The target was a DUF6389 family protein from Burkholderiales.

Target sequence: MPGGALVRYACAMTKQDYQDALRRVLDAHTEAALRKLAGVFPRLPEKAREIQFGIFPDQGGEGTFSVVIGLDGPDLYVLNKAIDEHRGLFDVVHGENGVSPAVPLFSREPAFCVQDAIADVAADWIEALWELGGRGVSPLPALVYADEDYGTRMPRLLPTN

Starting minibinder sequence: MAKKREYTYEETIEFEIEFDGDRILVEINIFKNESGTKYKASFRVYNLESSGIPLFGGKLDRLSEEMKEKILKYLEENGREKVIKLLR

Predicted structure:
Amino acid sequence: MPGGALVRYACAMTKQDYQDALRRVLDAHTEAALRKLAGVFPRLPEKAREIQFGIFPDQGGEGTFSVVIGLDGPDLYVLNKAIDEHRGLFDVVHGENGVSPAVPLFSREPAFCVQDAIADVAADWIEALWELGGRGVSPLPALVYADEDYGTRMPRLLPTN
Amino acid sequence: MAKKREYTYEETIEFEIEFDGDRILVEINIFKNESGTKYKASFRVYNLESSGIPLFGGKLDRLSEEMKEKILKYLEENGREKVIKLLR
């Protein structure tokens, strides 16, 4: 057996270890995300009814994902175009040298749903962003959701006061 | 202990439309239950003129009538009547 009896490096990562490592990556992007969020409030169209933070994990569970700001209300395309330059809070993309930003690895057959783990950690990070730059500032109610019902505690209502 | 999901991913349908001067990618994801007897669908919308980040996921009834008509017309012309039912 290659590697003997010891737990293999990336293949041995627990759900908690994965989520802790991912949270550290997200935390490193907090300042940039707060600038994006601050840009949304002065650009809210009159018809916007709710701010919705969306988490979009890769359907195949490869560990890529996006965190975006969205607006709910009538005519979603036109509504969200108003904040288009401020919508992207965090985006993991494929490049020539792997993914960027570099997010944690996990085993080929993880003992947990990677998409659920991503959604829960990203939602926790969004709650922290909201406490820093949304609560007491936003004129609209807000929530966090994940695509395809990923995550274990969705949607999450964000406090306005 | 992870709970087993009732629906799992099966396929993606992608196509472009033009709306409000923009090139828009519509991505429709199809899911099937374990027994193969029920399906659901959802969609994501991307503006190809910008970063490629999803504009939103979700609900046809929240789109303008023009944008909704373009999406439904494509699906009809490509024989995707079952998908249309899932999106409503």

None of these binders was made or tested, so every structure and binding effect described here is a prediction.

The first variant made four changes to the binder: I24L, I53K, L55G and F56M. I24, L55 and F56 all lay against the target's Y77, with L55 also reaching its R87 and F56 its L76, while I53 rested on target V68. Predicted affinity stayed about level, and the starting design remained the running best. L24 and M56 kept the old contacts, K53 traded V68 for salt bridges with target D84 and E85, and G55 retained only a backbone hydrogen bond to R87. The new charge pairs may have offset the lost packing.

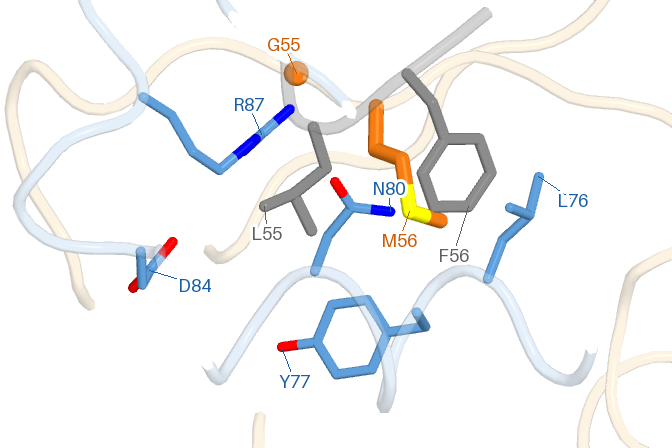
F56M and L55G near target L76, Y77, N80, D84 and R87, with old side chains in gray, new ones in orange and target residues in blue. These views use one predicted model apiece and draw its polar contacts as dashes; only those that persist from model to model count as bonds in the text.

Next came I53F and L55M, replacing the loop isoleucine on target V68 and the strand leucine on target Y77 and R87. The modelled interaction got stronger, and this variant became the running best. F53 covered target G88 and D91 as well as V68, while M55 extended its reach to N80 and K81 on the target helix that carries Y77. A broad ring and a long, flexible side chain probably filled this surface better, though neither change was tried alone.

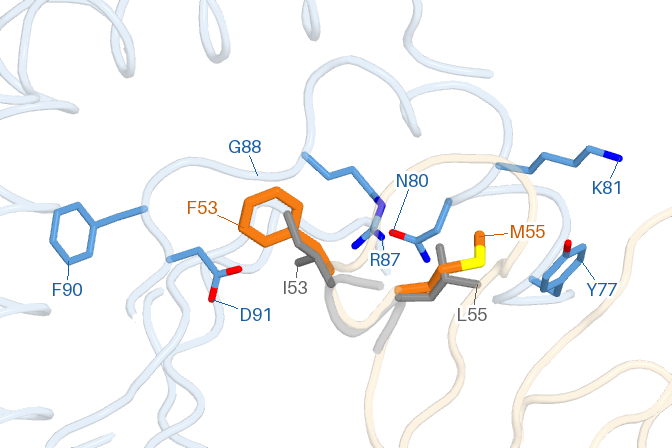
L55M and I53F beside target Y77, N80, K81, R87, G88, F90 and D91.

S64D altered a binder loop serine that only grazed the target's D75. The calculation favored it, and it was carried forward. Despite sitting near the like charge of D75, the aspartate packed against that residue and Y77 and formed hydrogen bonds to the backbone of target L76, Y77 and V78. These residues begin a helix, where backbone NH groups lack their usual partners. A carboxylate is well suited to capping such a helix end, and that benefit apparently outweighed the repulsion.

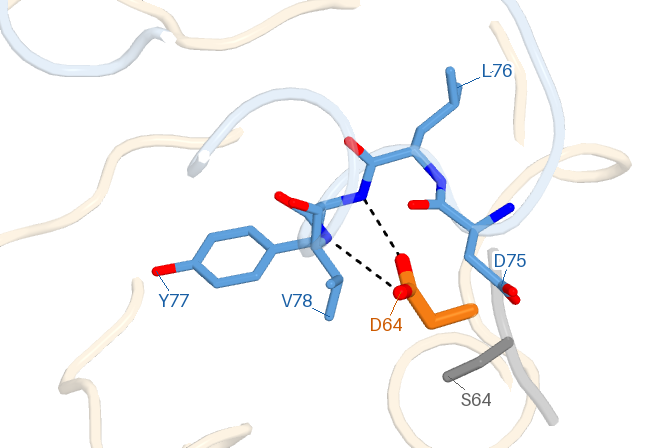
S64D with target D75, L76, Y77 and V78.

D22E, I24L, F53D and R62Y were introduced together. D22 had bonded to target Y77 and K81, I24 touched Y77, and F53 covered the patch around target V68. R62 lay on target L76 and formed a salt bridge with D72. Predicted affinity decreased, so the changes were dropped. E22 and L24 preserved most of their contacts, and Y62 exchanged the salt bridge for added packing on target G73 and P74. D53 gained a hydrogen bond to target S66 but brought a negative charge close to D91. Swapping a ring for an acid there is a plausible cause, although the other changes may have contributed.

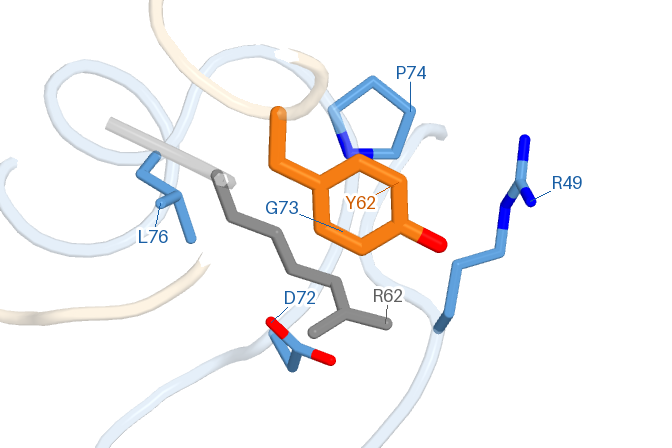
R62Y among target R49, D72, G73, P74 and L76.

Another variant paired N47F with K59H. N47 had a hydrogen bond to target Y77, and K59 contacted target Q52, D72 and L76. The pair was strongly disfavored by the calculation and was not kept. F47 spread over target Y77, N80, K81 and D84, but binder D20 lost its bonds to K81, and H59 made no lasting contact. The bulky ring may have disturbed the fit around the target helix even while touching more of it.

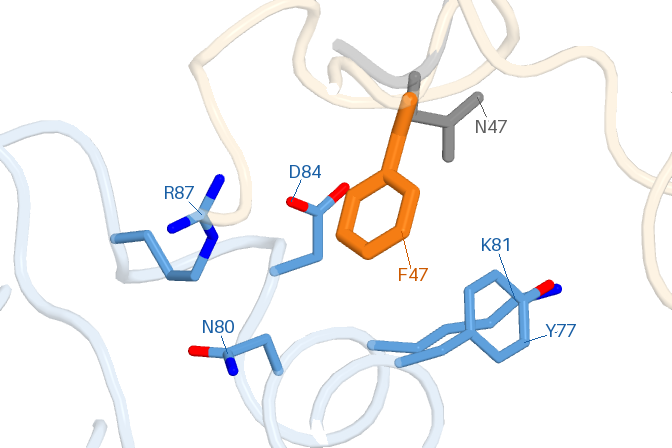
N47F next to target Y77, N80, K81, D84 and R87.

K4R and K59R turned two lysines into arginines. K4 had no stable partner, whereas K59 had its hydrogen bond to target Q52 and salt bridge with D72. The modelled interaction was essentially unchanged, and the running best stood. Neither arginine held on to the target, which suggests that the contacts of K59 had been worth little.

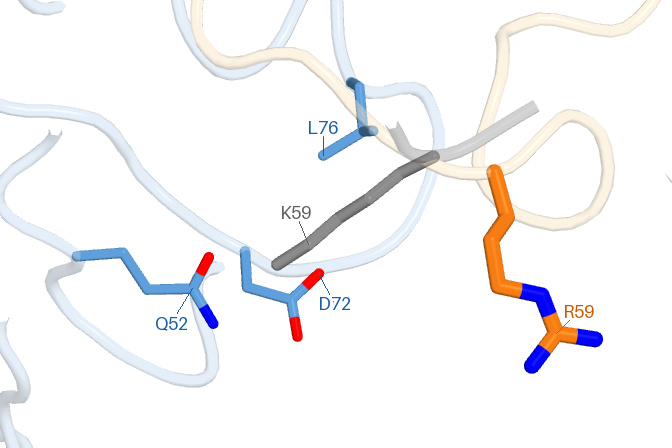
K59R with target Q52, D72 and L76.

F19Y added a hydroxyl to a ring in the binder's first strand that rested on target Y77 and V78. The calculation showed no real preference, so the running best kept F19. The tyrosine packed on the same residues, and the ring they share seemed to matter more than the hydroxyl. Binder K59 again lost its contacts at no evident cost.

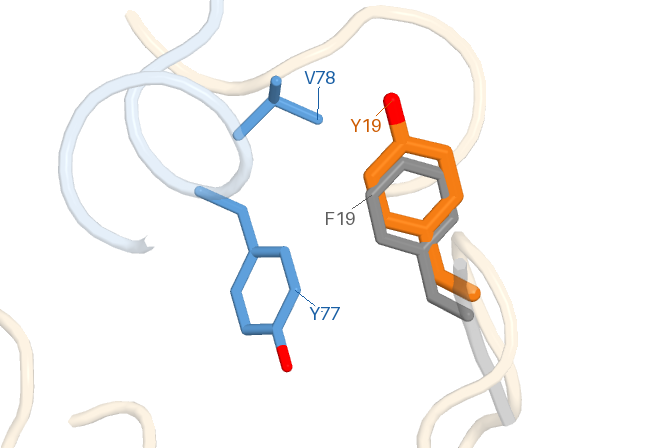
F19Y beside target Y77 and V78.

F19L replaced that same ring on target Y77 and V78 with a smaller, branched side chain. This weakened the modelled interaction and was set aside. L19 still touched Y77, and gained a backbone hydrogen bond to it, but no longer reached V78. Binder D22 and V45 also stopped packing on Y77. Together with the tyrosine result, this suggests that position 19 needed the breadth of an aromatic ring.

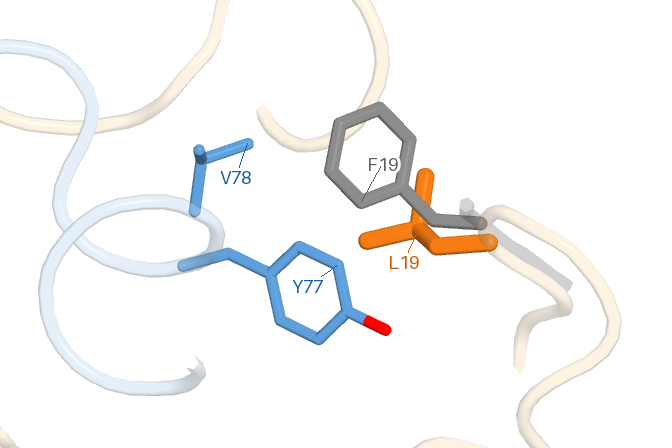
F19L beside target Y77 and V78.

L63T and D64Y changed neighbors in a binder loop. L63 had only brushed target D75 and L76, while D64 capped the target helix. Predicted affinity fell sharply, and the running best was retained. T63 found a hydrogen bond to D75 and packed on Y77, but Y64 made no stable contact, and binder D20 came away from target K81. Loss of the cap was the likeliest reason, since tyrosine cannot offer the backbone a compact, charged acceptor.

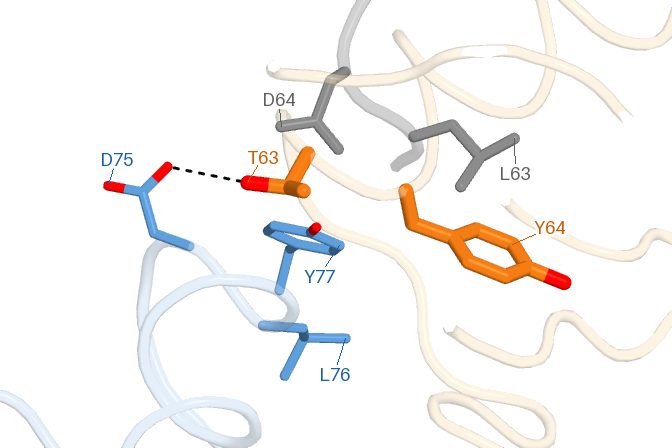
D64Y and L63T near target D75, L76 and Y77, with the old binder overlaid on the new pose.

I24F and M67S changed two residues that packed on target Y77, one from a binder strand and the other from a helix. The modelled interaction became much weaker, and both changes were discarded. F24 still touched Y77, but S67 hardly reached it, and binder D22 lost its hydrogen bond to that tyrosine. Adding bulk on one side and removing it on another probably deformed the pocket around Y77, though the two effects cannot be separated.

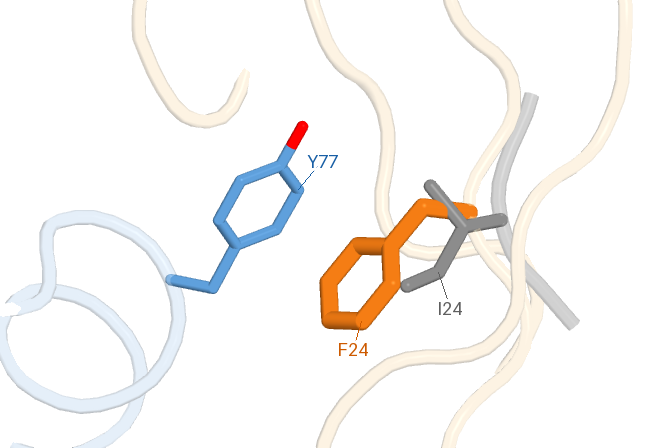
I24F against target Y77.

D64N put a neutral amide of nearly the same shape in place of the aspartate bonded to the backbone of target L76, Y77 and V78. A large decrease in predicted affinity followed, so D64 stayed. N64 formed a hydrogen bond to target D75 but made none of the capping bonds. Removing the repulsion from D75 evidently did not compensate, which points to the charged carboxylate as the feature that suited this helix end.

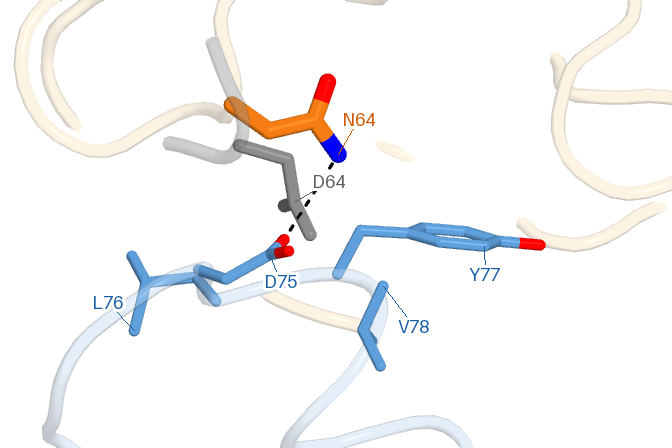
D64N with target D75, L76, Y77 and V78.

S42A removed a hydroxyl on the binder's third strand that had a hydrogen bond to target E148. Predicted affinity hardly moved, and the change was not adopted. The alanine made only glancing contact with E148. The original bond probably added little, as is common when water can satisfy both partners equally well.

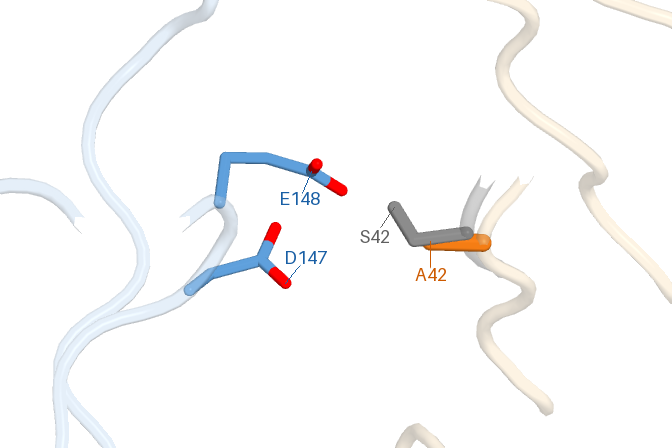
S42A near target D147 and E148.

The next variant combined F19Y, K40R, S50G and F56A. F19 lay on target Y77 and V78, K40 skimmed E148, S50 had a hydrogen bond to target D84, and F56 packed on target L76 and Y77. Predicted affinity increased, and all four changes entered the running best. Y19 kept the ring's contacts, R40 had no steady partner, G50 scarcely met D84, and A56 touched only L76. Nearby, binder S51 now bonded to D84 and the backbone of M55 to target N80, while binder R5 lost its salt bridge with target D116 and F31 left target Q59 and E148. The smaller residues at 50 and 56 may have let this stretch settle against the target helix. F19Y had been neutral alone, and no single change can be credited.

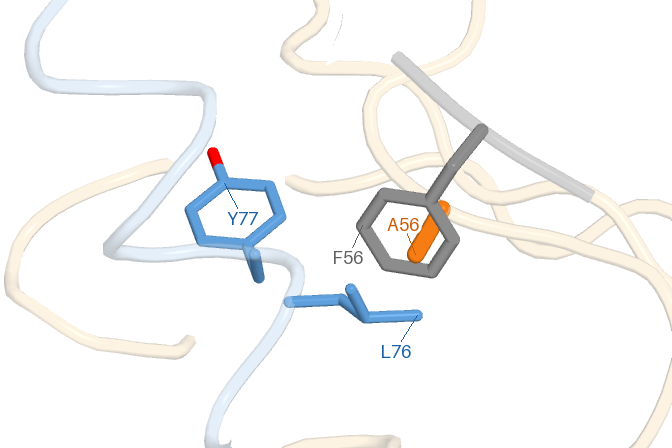
F56A beside target L76 and Y77, with the old binder overlaid on the new pose.

K4N and P54D replaced a lysine with no lasting contact and a proline whose backbone bonded to target R87. The calculation neither favored nor disfavored the pair, leaving the running best in place. N4 gained packing and a hydrogen bond with target E148, to no apparent benefit. D54 kept the bond to R87, presumably because it did not rely on the side chain.

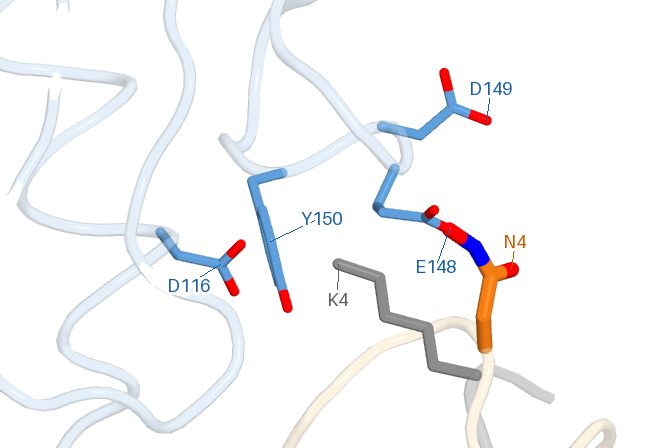
K4N near target D116, E148, D149 and Y150.

D64W placed a tryptophan where the aspartate capped the target helix at L76, Y77 and V78. The calculation heavily disfavored it, and it was dropped. W64 only brushed L76, and the binder took up a different pose. As with tyrosine and asparagine, the capping bonds vanished, supporting the idea that D64 helped fix the binder's position.

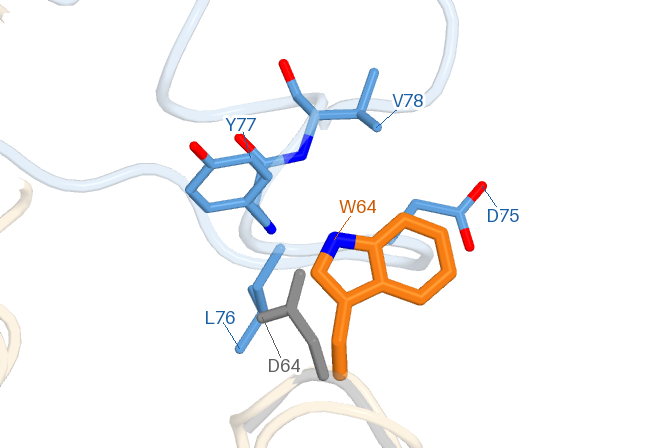
D64W near target D75, L76, Y77 and V78, with the old binder overlaid on the new pose.

K4R, I24F, M55I and R62K came as a set. K4 had no steady partner, I24 touched target Y77, M55 lay along target Y77, K81 and D84, and R62 engaged target D72, D75 and L76. The modelled interaction weakened greatly, and none of the changes was kept. R4 merely grazed target D116, F24 stayed on Y77, and I55 touched Y77 alone. K62 kept the D72 salt bridge but lost the backbone bond to D75. The pose shifted, and binder D64 lost its bond to L76. Crowding at 24 and shorter reach at 55 are both plausible causes. Both variants containing I24F fared badly, but that change was never isolated.

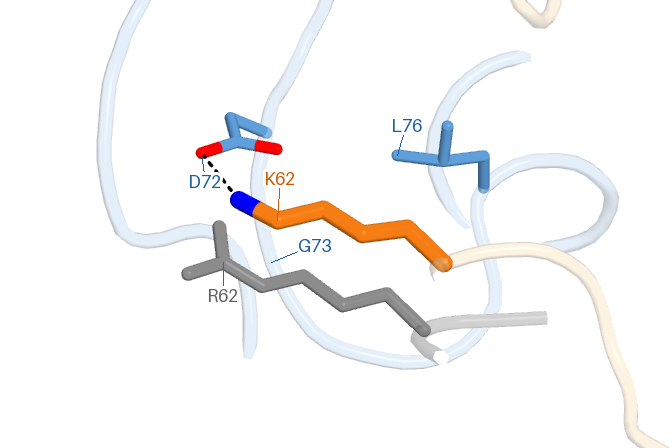
R62K with target D72, G73 and L76.

R62E reversed the charge of the arginine that formed a salt bridge with target D72 and packed on L76. Predicted affinity was about the same, and the running best kept R62. E62 sat near the like charge of D72, yet preserved the packing on L76 and the backbone-to-backbone hydrogen bonds with target D75 and L76. This position therefore seemed to contribute more through its backbone than its charge, and the losses seen with R62Y and R62K may have come from the accompanying changes.

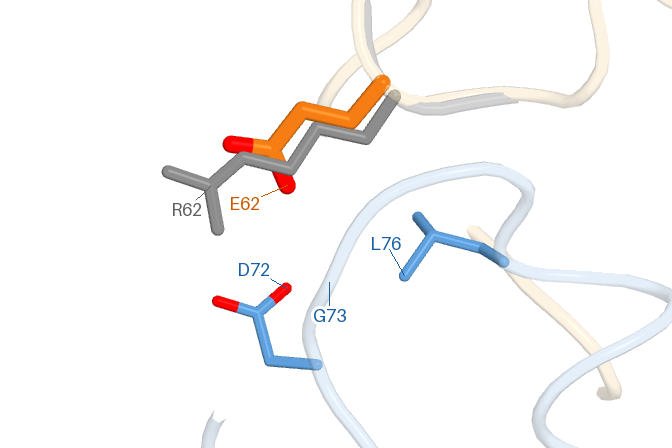
R62E with target D72, G73 and L76.

The best design overall carried F19Y, K40R, S50G, I53F, L55M, F56A and S64D. The calculation favored it over the start by a wide margin, and its interface was modelled with confidence.

Final sequence: MAKKREYTYEETIEFEIEYDGDRILVEINIFKNESGTKYRASFRVYNLEGSGFPMAGGKLDRLDEEMKEKILKYLEENGREKVIKLLR

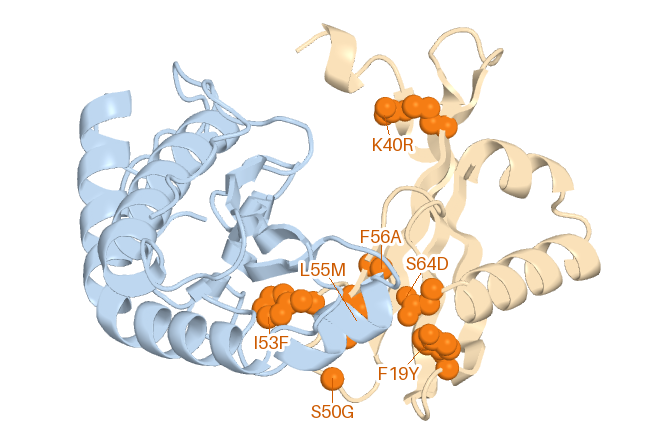
The whole final complex, with the target in pale blue, the binder in pale orange and side chains that differ from the start as orange spheres.

Against this target, the predictions favor a binder built around Y77 and the start of its helix. The clearest preference is for aspartate at binder position 64, capping the target backbone at L76, Y77 and V78. Serine there gave a weaker modelled interaction, and variants with asparagine, tyrosine or tryptophan gave much weaker ones. Around target Y77, the favored design has an aromatic ring at 19, a medium aliphatic side chain at 24 and methionines at 55 and 67, with acids at 20 and 22 pairing with target K81. It also has phenylalanine at 53 over target V68, G88 and D91, small residues at 50 and 56, and backbone pairing between position 62 and target D75 and L76. Of these side-chain preferences, only those at 19 and 64 rest on single changes.

The predictions argue against replacing the capping aspartate or shrinking the ring at 19 to leucine. Less certainly, because the changes came in groups, they disfavor bulky rings at 24 or 47, an acid at 53 beside target D91, and shorter side chains at 55 or 67. Salt bridges to target D72 and hydrogen bonds to target E148 made little difference to predicted affinity, and appear to matter less than the fit around Y77.